# Fitting an antibody to a HicB-like antitoxin

How do you hold on to a surface that is greasy in places and acidic in others? That was the problem posed by our target, a HicB-like antitoxin domain protein. Its site combined strands and a helix, with hydrocarbon side chains to cover and carboxylates that are costly to strip of water.

Here is the target: MQKYLVIFEKADNNYSAYSPDIPGCIATGTTRKEAEKNIKEAINLHLEGLTSDGLPAPEPSSSTEYIEV

And here is the starting antibody Fv: VH: QVQLVQSGAEVKKPGASVKVSCKASGYTSTGYLIHWVRQAPGQGLEWMGYINFYSGNTSYHQNFKDRVTMTRDTSISTAYMELSRLRSDDTAVYYCAREPFRYSTVQYFDIWGQGTTVTVSS VL: DIVMSQSPSSLSASVGDRVTITCKSSQSILVKGLGINLLAWYQQKPGKSPKLLIYWASNRASGVPDRFSGSGSGTDFTLTISSLQPEDFATYYCQQGWNGYTFGQGTKLEIK

Computed backbone of the complex, before any changes:
Amino acid sequence: MQKYLVIFEKADNNYSAYSPDIPGCIATGTTRKEAEKNIKEAINLHLEGLTSDGLPAPEPSSSTEYIEV
Amino acid sequence: QVQLVQSGAEVKKPGASVKVSCKASGYTSTGYLIHWVRQAPGQGLEWMGYINFYSGNTSYHQNFKDRVTMTRDTSISTAYMELSRLRSDDTAVYYCAREPFRYSTVQYFDIWGQGTTVTVSS
Amino acid sequence: DIVMSQSPSSLSASVGDRVTITCKSSQSILVKGLGINLLAWYQQKPGKSPKLLIYWASNRASGVPDRFSGSGSGTDFTLTISSLQPEDFATYYCQQGWNGYTFGQGTKLEIK
């Protein structure tokens, strides 16, 4: 239901993924699709931890734009 | 104080299975993965896989995925690792270790169980 | 798998010495946008389980003495013990968390 911005970084053979709105939530994968699955799992684990502690989910506040130069 | 306490030593014959338990205590909440890492005598550390303690989702290293099963019982805060079709080179100390996911994914193991020695002898 | 290579495999040192252990990964483990290297260091004494020393290449875990420090980025990482104490004689492992979880082969630090 909630949407968080995810940044994917391509390395030589791998991808990393993270969300600017969830500090320390990082995942990797050998393909873009694998990294996407893994960051989704990492975010869900983070949110489960917050829920278990009775804490609110972080507010999504980041956006992105490609700027022509 | 958070602790991981593992079941006692096991002696097995080739072809058998072993199931090691890892009981967590001192937790007040709950976002974590339980990893299993083994260490053969005189050797280094070998990662086997993890279980998400609350969802039950698992991820296994390729070398073990056909022989390992990781489970958990949330009512007693215990994770299990079962390794089947044992061979003599499965003789090792088996550790459980925690990756805390509380508020961040961390990619390291902050708390380790005391280890369970499994001896596989013909 | 990402291969983690440690050097040296063993060394002998005296109390008070400065000791350096290196760890090299077969590929970069840096998350560039965050500046975070997914590398940890562990200490293991005979008959005991590993203990976390350093996470994200350079952050000391809680309760770890100031004499332990980590540095490096990308593929090359270093654990330094600035003034060796009697309780520091152990085997040290690096571990990457970028793609799965793999450990270096270990560095055994012995008393001279």

Every structure and every effect I describe came from computation, with nothing measured at the bench. H: and L: mark the binder's heavy and light chains, target residues carry no prefix, and numbering is sequential along each chain. Each variant was made from the best design so far, which I call the template.

## The heavy chain at the helix, the light chain at the strands

If H:Phe101→His were made, binding would probably be greatly improved. In CDR-H3, phenylalanine had rested on the target's Leu45. Histidine instead lay against Gly49 and hydrogen-bonded to Asp53, while H:Tyr103 gave up its own bond to that aspartate and L:Trp56 met Gly24. A smaller, polar ring seemingly suited this acidic end of the helix, and the variant became the template.

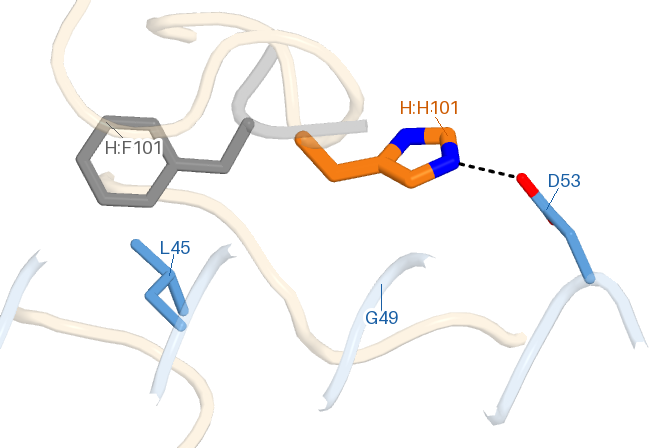
H:Phe101→His is shown with the old side chain gray, the new one orange, and target residues Leu45, Gly49 and Asp53 blue. Only one of the repeated predictions is pictured each time, with dashes for its possible hydrogen bonds; the text goes by what most predictions agree on, which may be fewer bonds.

For H:Asn52→Leu + L:Lys32→Arg, predicted affinity fell relative to the template. In CDR-H2, leucine replaced a hydrogen bond to Glu41 with simple packing. In CDR-L1, arginine kept the backbone bond to Glu9 and also leaned against it. Depriving a carboxylate of its partner may have been the cost, though the substitutions were not separated.

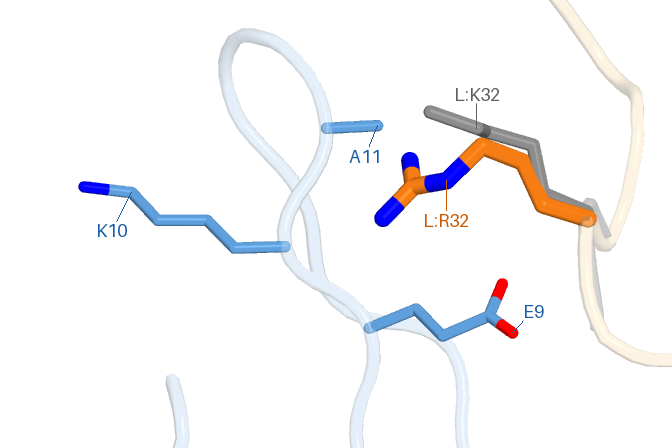
L:Lys32→Arg appears beside target residues Glu9, Lys10 and Ala11.

Modelling H:His101→Phe + H:Ser104→Phe suggested much poorer binding. The histidine's bond to Asp53 was gone. So was the serine's bond to the Ala42 backbone, along with its fit against Leu45 and His46, and its replacement lay on Gly24 instead. Two polar anchors had been traded for bulk, and either loss could have mattered.

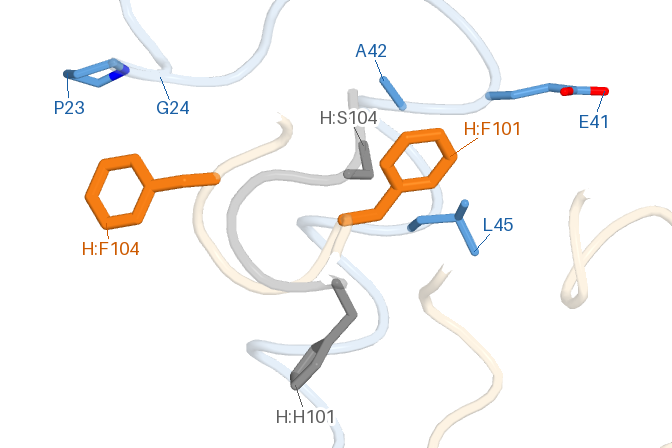
H:His101→Phe + H:Ser104→Phe is drawn near the target's Gly24, Ala42 and Leu45, with the old binder laid onto the new pose.

With H:Asn57→Asp + L:Leu34→Val, binding would probably be severely compromised. The asparagine had only grazed Glu41, and aspartate put a negative charge beside it. The shorter valine still reached Tyr18 but no longer Ile26. I would suspect both repulsion at the helix and thinner cover over the strands.

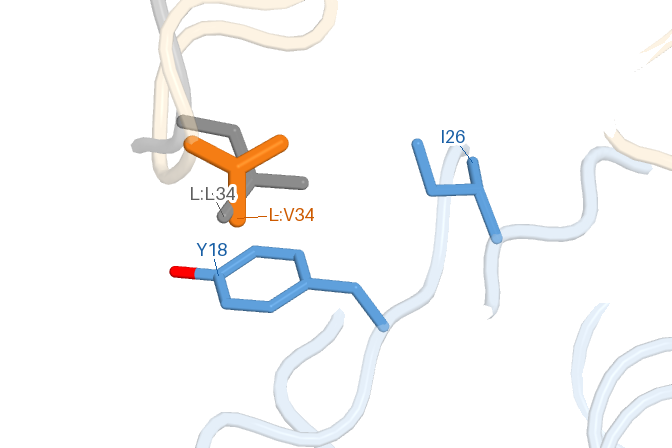
L:Leu34→Val is shown with the target's Tyr18 and Ile26.

For H:Ser104→Tyr + H:Thr105→Pro, computed affinity dropped steeply. Tyrosine surrendered the serine's helix contacts and merely brushed Gly24. Proline, which has no hydrogen-bond donor, sat on Cys25 without the threonine's bond to the Ile26 backbone. This stretch of CDR-H3 appeared to need small residues able to bond to the target's main chain.

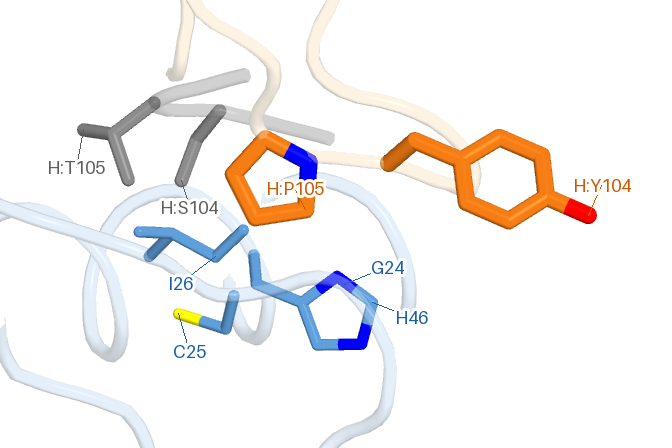
H:Ser104→Tyr + H:Thr105→Pro appears with target residues Gly24, Cys25, Ile26 and His46, the old binder overlaid on the new pose.

Evaluating L:Gly33→Leu + L:Gly97→Tyr suggested poorer binding. Leucine preserved the backbone bond to Glu9 and added packing there, but nearby L:Val31 lost touch with Tyr18. Neither residue at position 97, in CDR-L3, engaged the target steadily. Either glycine may have given its loop room or flexibility.

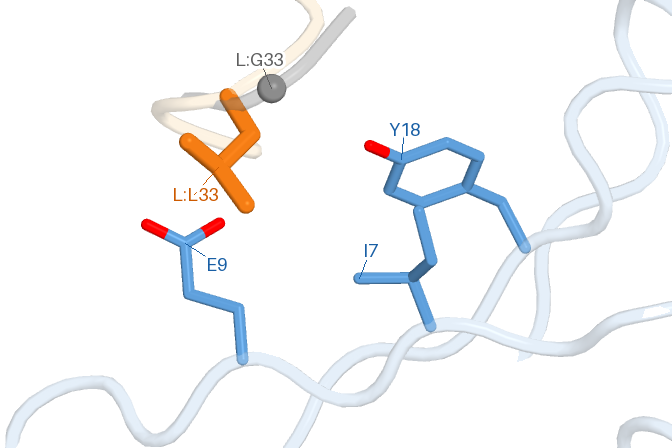
L:Gly33→Leu is drawn with the target's Ile7, Glu9 and Tyr18.

## Around the target's Leu45 and Ile26

If H:Leu33→Phe + H:Tyr54→His were made, binding would probably be much weaker. In CDR-H1, phenylalanine retained the leucine's contact with Leu45 and reached Glu41, while histidine lay against Glu48 as tyrosine had. Elsewhere a backbone bond to Ile26 appeared, and L:Trp98 lost its packing against Thr28. The contacts did not explain so large a decline.

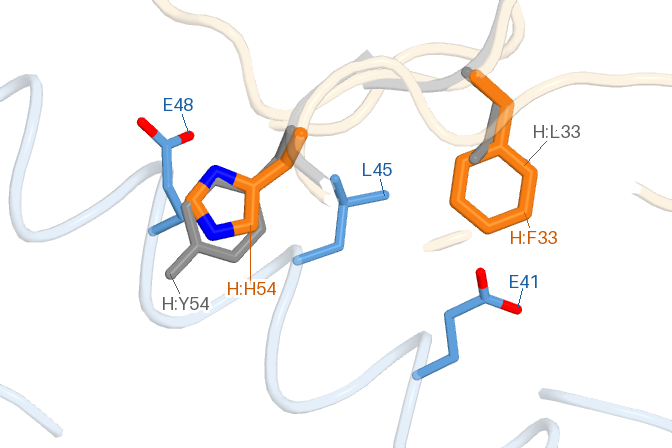
H:Leu33→Phe + H:Tyr54→His is shown beside target residues Glu41, Leu45 and Glu48.

For L:Leu38→Tyr + L:Trp98→Thr, expected affinity fell sharply. In the template, leucine had covered Ile26, and tryptophan had spread across Asn14, Ser16 and Thr28. The variant could not be placed reliably on the target, so crowding at one position and lost coverage at the other remained guesses.

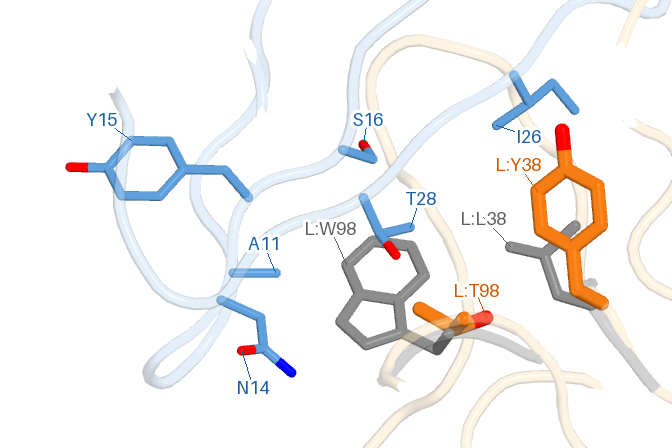
L:Leu38→Tyr + L:Trp98→Thr is laid onto the template's pose, near the target's Asn14, Ser16, Ile26 and Thr28.

Calculations on H:Gln107→Phe + L:Asn99→Ile pointed to poorer binding. Glutamine had hydrogen-bonded to the Ile26 backbone, whereas phenylalanine could only press against that residue. Isoleucine kept the contact with Asn14 and added Thr30, but H:Leu33 and L:Trp56 lost their contacts. The added hydrophobic surface apparently did not repay these losses.

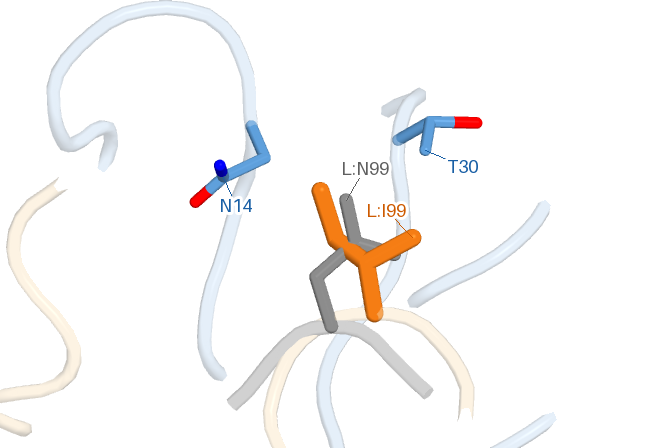
L:Asn99→Ile appears with target residues Asn14 and Thr30.

With H:Ser29→Gln + L:Gly33→Met, binding would probably suffer badly. The serine had skimmed Gly49 and Ser52, and glutamine found no stable partner. Methionine kept the backbone bond to Glu9 and lay across Ile7, Glu9 and Tyr18, yet L:Val31 came away from Ser16 and Tyr18, and L:Ile36 from Ile26. My reading is that it gained contacts at its neighbours' expense.

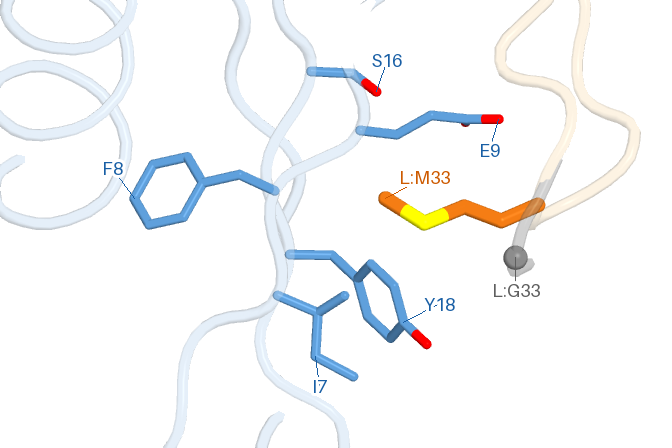
L:Gly33→Met is shown among the target's Ile7, Glu9, Ser16 and Tyr18.

For H:Tyr50→Lys + H:Arg102→Lys, modelled affinity declined. The tyrosine had lightly touched Glu41, but lysine there made no lasting contact despite its opposite charge. At position 102 the salt bridge to Asp53 survived, while the light chain lost some packing on Ser16 and Thr28. Offering a complementary charge was evidently not enough.

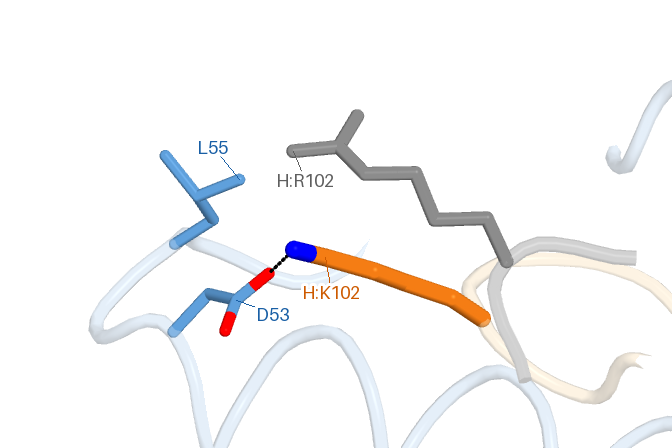
H:Arg102→Lys is drawn beside target residues Asp53 and Leu55.

Modelling H:Tyr32→Phe + H:Leu33→Trp suggested far poorer binding. Position 32 stayed at the fringe of Leu45. At position 33, leucine had sat firmly against Leu45, whereas tryptophan made only glancing contact with it and Glu41. Both aromatic replacements of this leucine had now fared poorly, hinting at a size limit, although neither was tested alone.

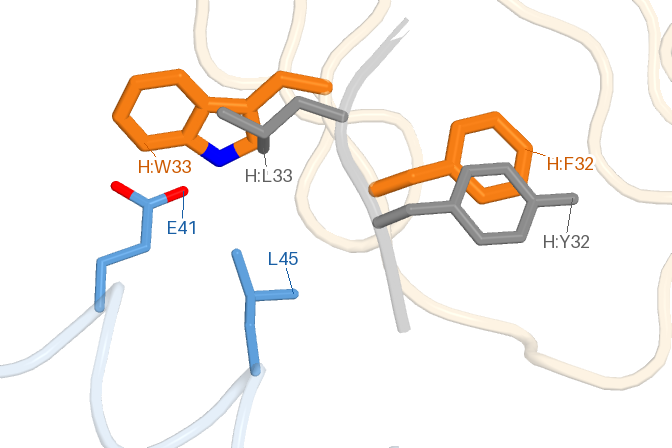
H:Tyr32→Phe + H:Leu33→Trp appears with the target's Glu41 and Leu45.

## The light-chain loops over the sheet

If L:Val31→Phe + L:Gly33→Glu were made, binding would probably be heavily compromised. Phenylalanine added Ile26 to the valine's contacts, and glutamate hydrogen-bonded to Ser16. But the new carboxylate sat close to Glu9, and the backbone bonds to Glu9 from light-chain positions 32 and 33 vanished, as did the bond from H:Gln107 to Ile26. Repulsion plausibly unseated the loop.

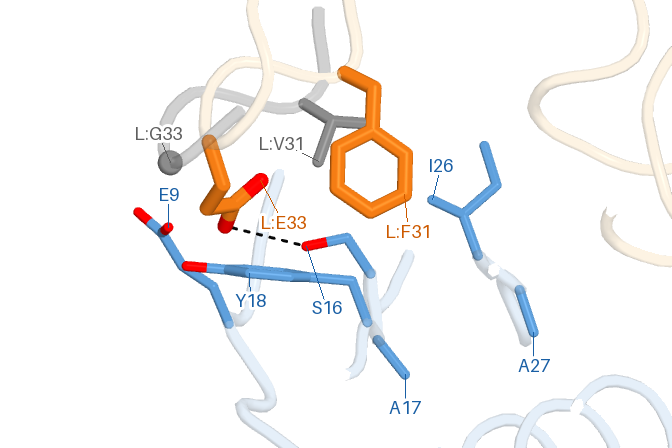
L:Val31→Phe + L:Gly33→Glu is shown with target residues Glu9, Ser16, Tyr18 and Ile26.

For L:Leu30→Ile + L:Trp98→Phe, predicted affinity rose. Phenylalanine kept the tryptophan's packing on Asn14 and Ser16 and its backbone bond to Thr28. It exchanged packing on Thr28 for Ala11 and added a backbone bond to Asn14, while H:Asn57 gained a bond to Glu41. The smaller ring may have seated better, though position 30, without a steady contact before or after, could have helped indirectly. This became the template.

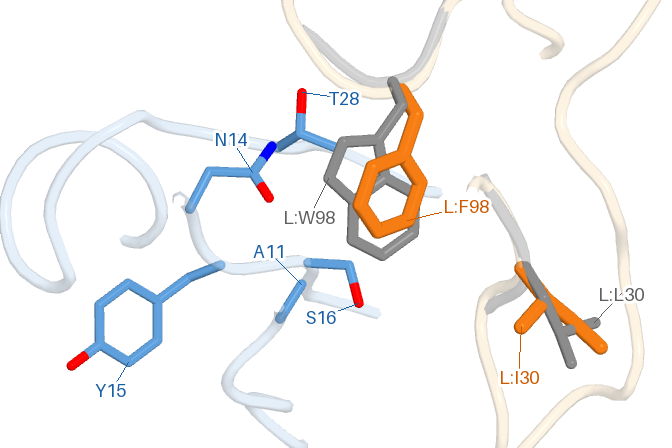
L:Leu30→Ile + L:Trp98→Phe is drawn with the target's Ala11, Asn14, Ser16 and Thr28.

Evaluating L:Ile29→Val suggested essentially unchanged binding. Neither side chain engaged the target steadily, so trimming one carbon from this part of CDR-L1 presumably mattered little. The template kept its isoleucine.

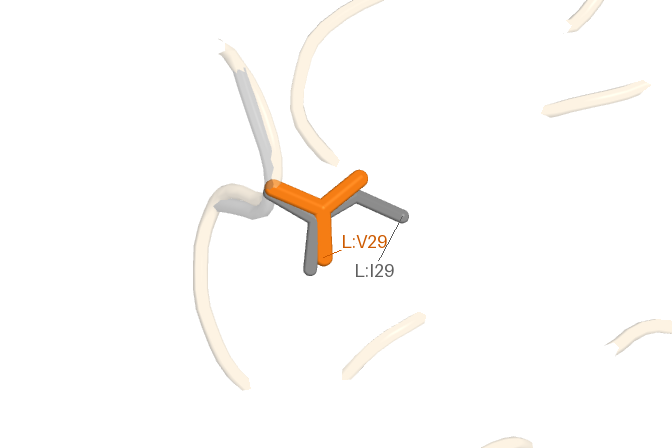
L:Ile29→Val is shown with no target residue near enough to draw.

## The heavy chain around the target's Glu41

If H:Asn52→Ser were made, binding would probably stay about the same. In this template the asparagine only brushed Glu41 and Leu45. Serine hydrogen-bonded to Glu41, and H:Tyr54 reached Asn44. The new bond perhaps did little more than pay for displaced water, and the template was left as it stood.

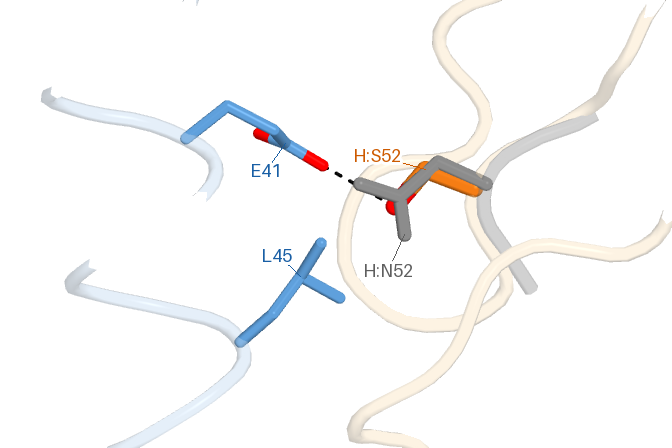
H:Asn52→Ser appears beside target residues Glu41 and Leu45.

For H:Asn52→Ser + H:Tyr108→Thr, computed affinity increased, and both substitutions were kept. The bond to Glu41 and the contact with Asn44 were those seen with serine alone. That comparison pointed to the threonine in CDR-H3, acting by itself or together with serine. Position 108 had no steady hold on the target in either form, so the contacts left the gain unexplained.

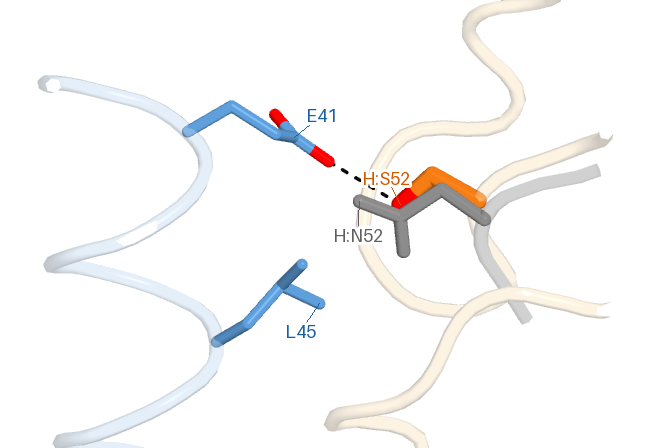
H:Asn52→Ser is shown in the paired variant with the target's Glu41 and Leu45.

## The interface as a whole

That variant was the best of the series, with predicted binding far better than at the start. It carried H:Asn52→Ser + H:Phe101→His + H:Tyr108→Thr + L:Leu30→Ile + L:Trp98→Phe, and its interface was modelled with confidence.

Here is its sequence: VH: QVQLVQSGAEVKKPGASVKVSCKASGYTSTGYLIHWVRQAPGQGLEWMGYISFYSGNTSYHQNFKDRVTMTRDTSISTAYMELSRLRSDDTAVYYCAREPHRYSTVQTFDIWGQGTTVTVSS VL: DIVMSQSPSSLSASVGDRVTITCKSSQSIIVKGLGINLLAWYQQKPGKSPKLLIYWASNRASGVPDRFSGSGSGTDFTLTISSLQPEDFATYYCQQGFNGYTFGQGTKLEIK

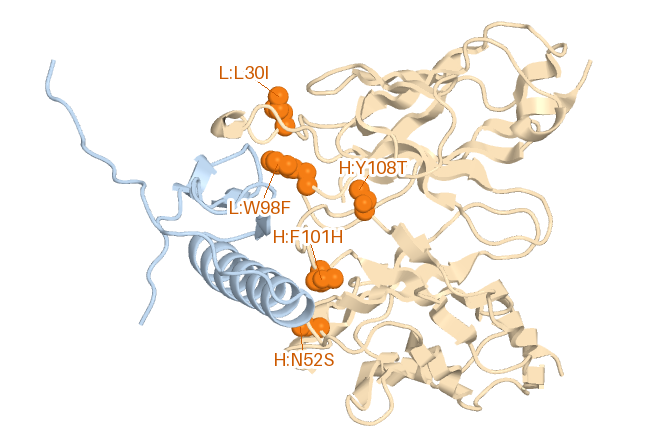
The final complex shows the target in pale blue and the binder in pale orange, with side chains that differ from the start as orange spheres.

So what did this target want? Over the strands, the predictions favoured moderately sized aliphatic side chains: L:Val31 and L:Leu34 on Tyr18, and L:Leu34, L:Ile36 and L:Leu38 around Ile26. They favoured backbone bonds from L:Lys32 and L:Gly33 to Glu9, and a compact aromatic residue, L:Phe98, against Ala11, Asn14 and Ser16.

Along the helix, they favoured H:Leu33 and H:Tyr54 over Leu45, with polar partners for the acids: H:Arg102 for Asp53, and the hydroxyls of H:Ser52 and H:Ser55 for Glu41. In CDR-H3 they preferred H:His101 to phenylalanine, and variants that retained H:Ser104, H:Thr105 and H:Gln107, although none of these four showed a steady contact in the final model.

Most substitutions came in pairs, so the warnings are tentative. The predictions went against acids placed near Glu9 or Glu41, larger residues in place of L:Gly33, aromatic rings in place of H:Leu33 or H:Ser104, and hydrophobic bulk bought at the price of a hydrogen bond.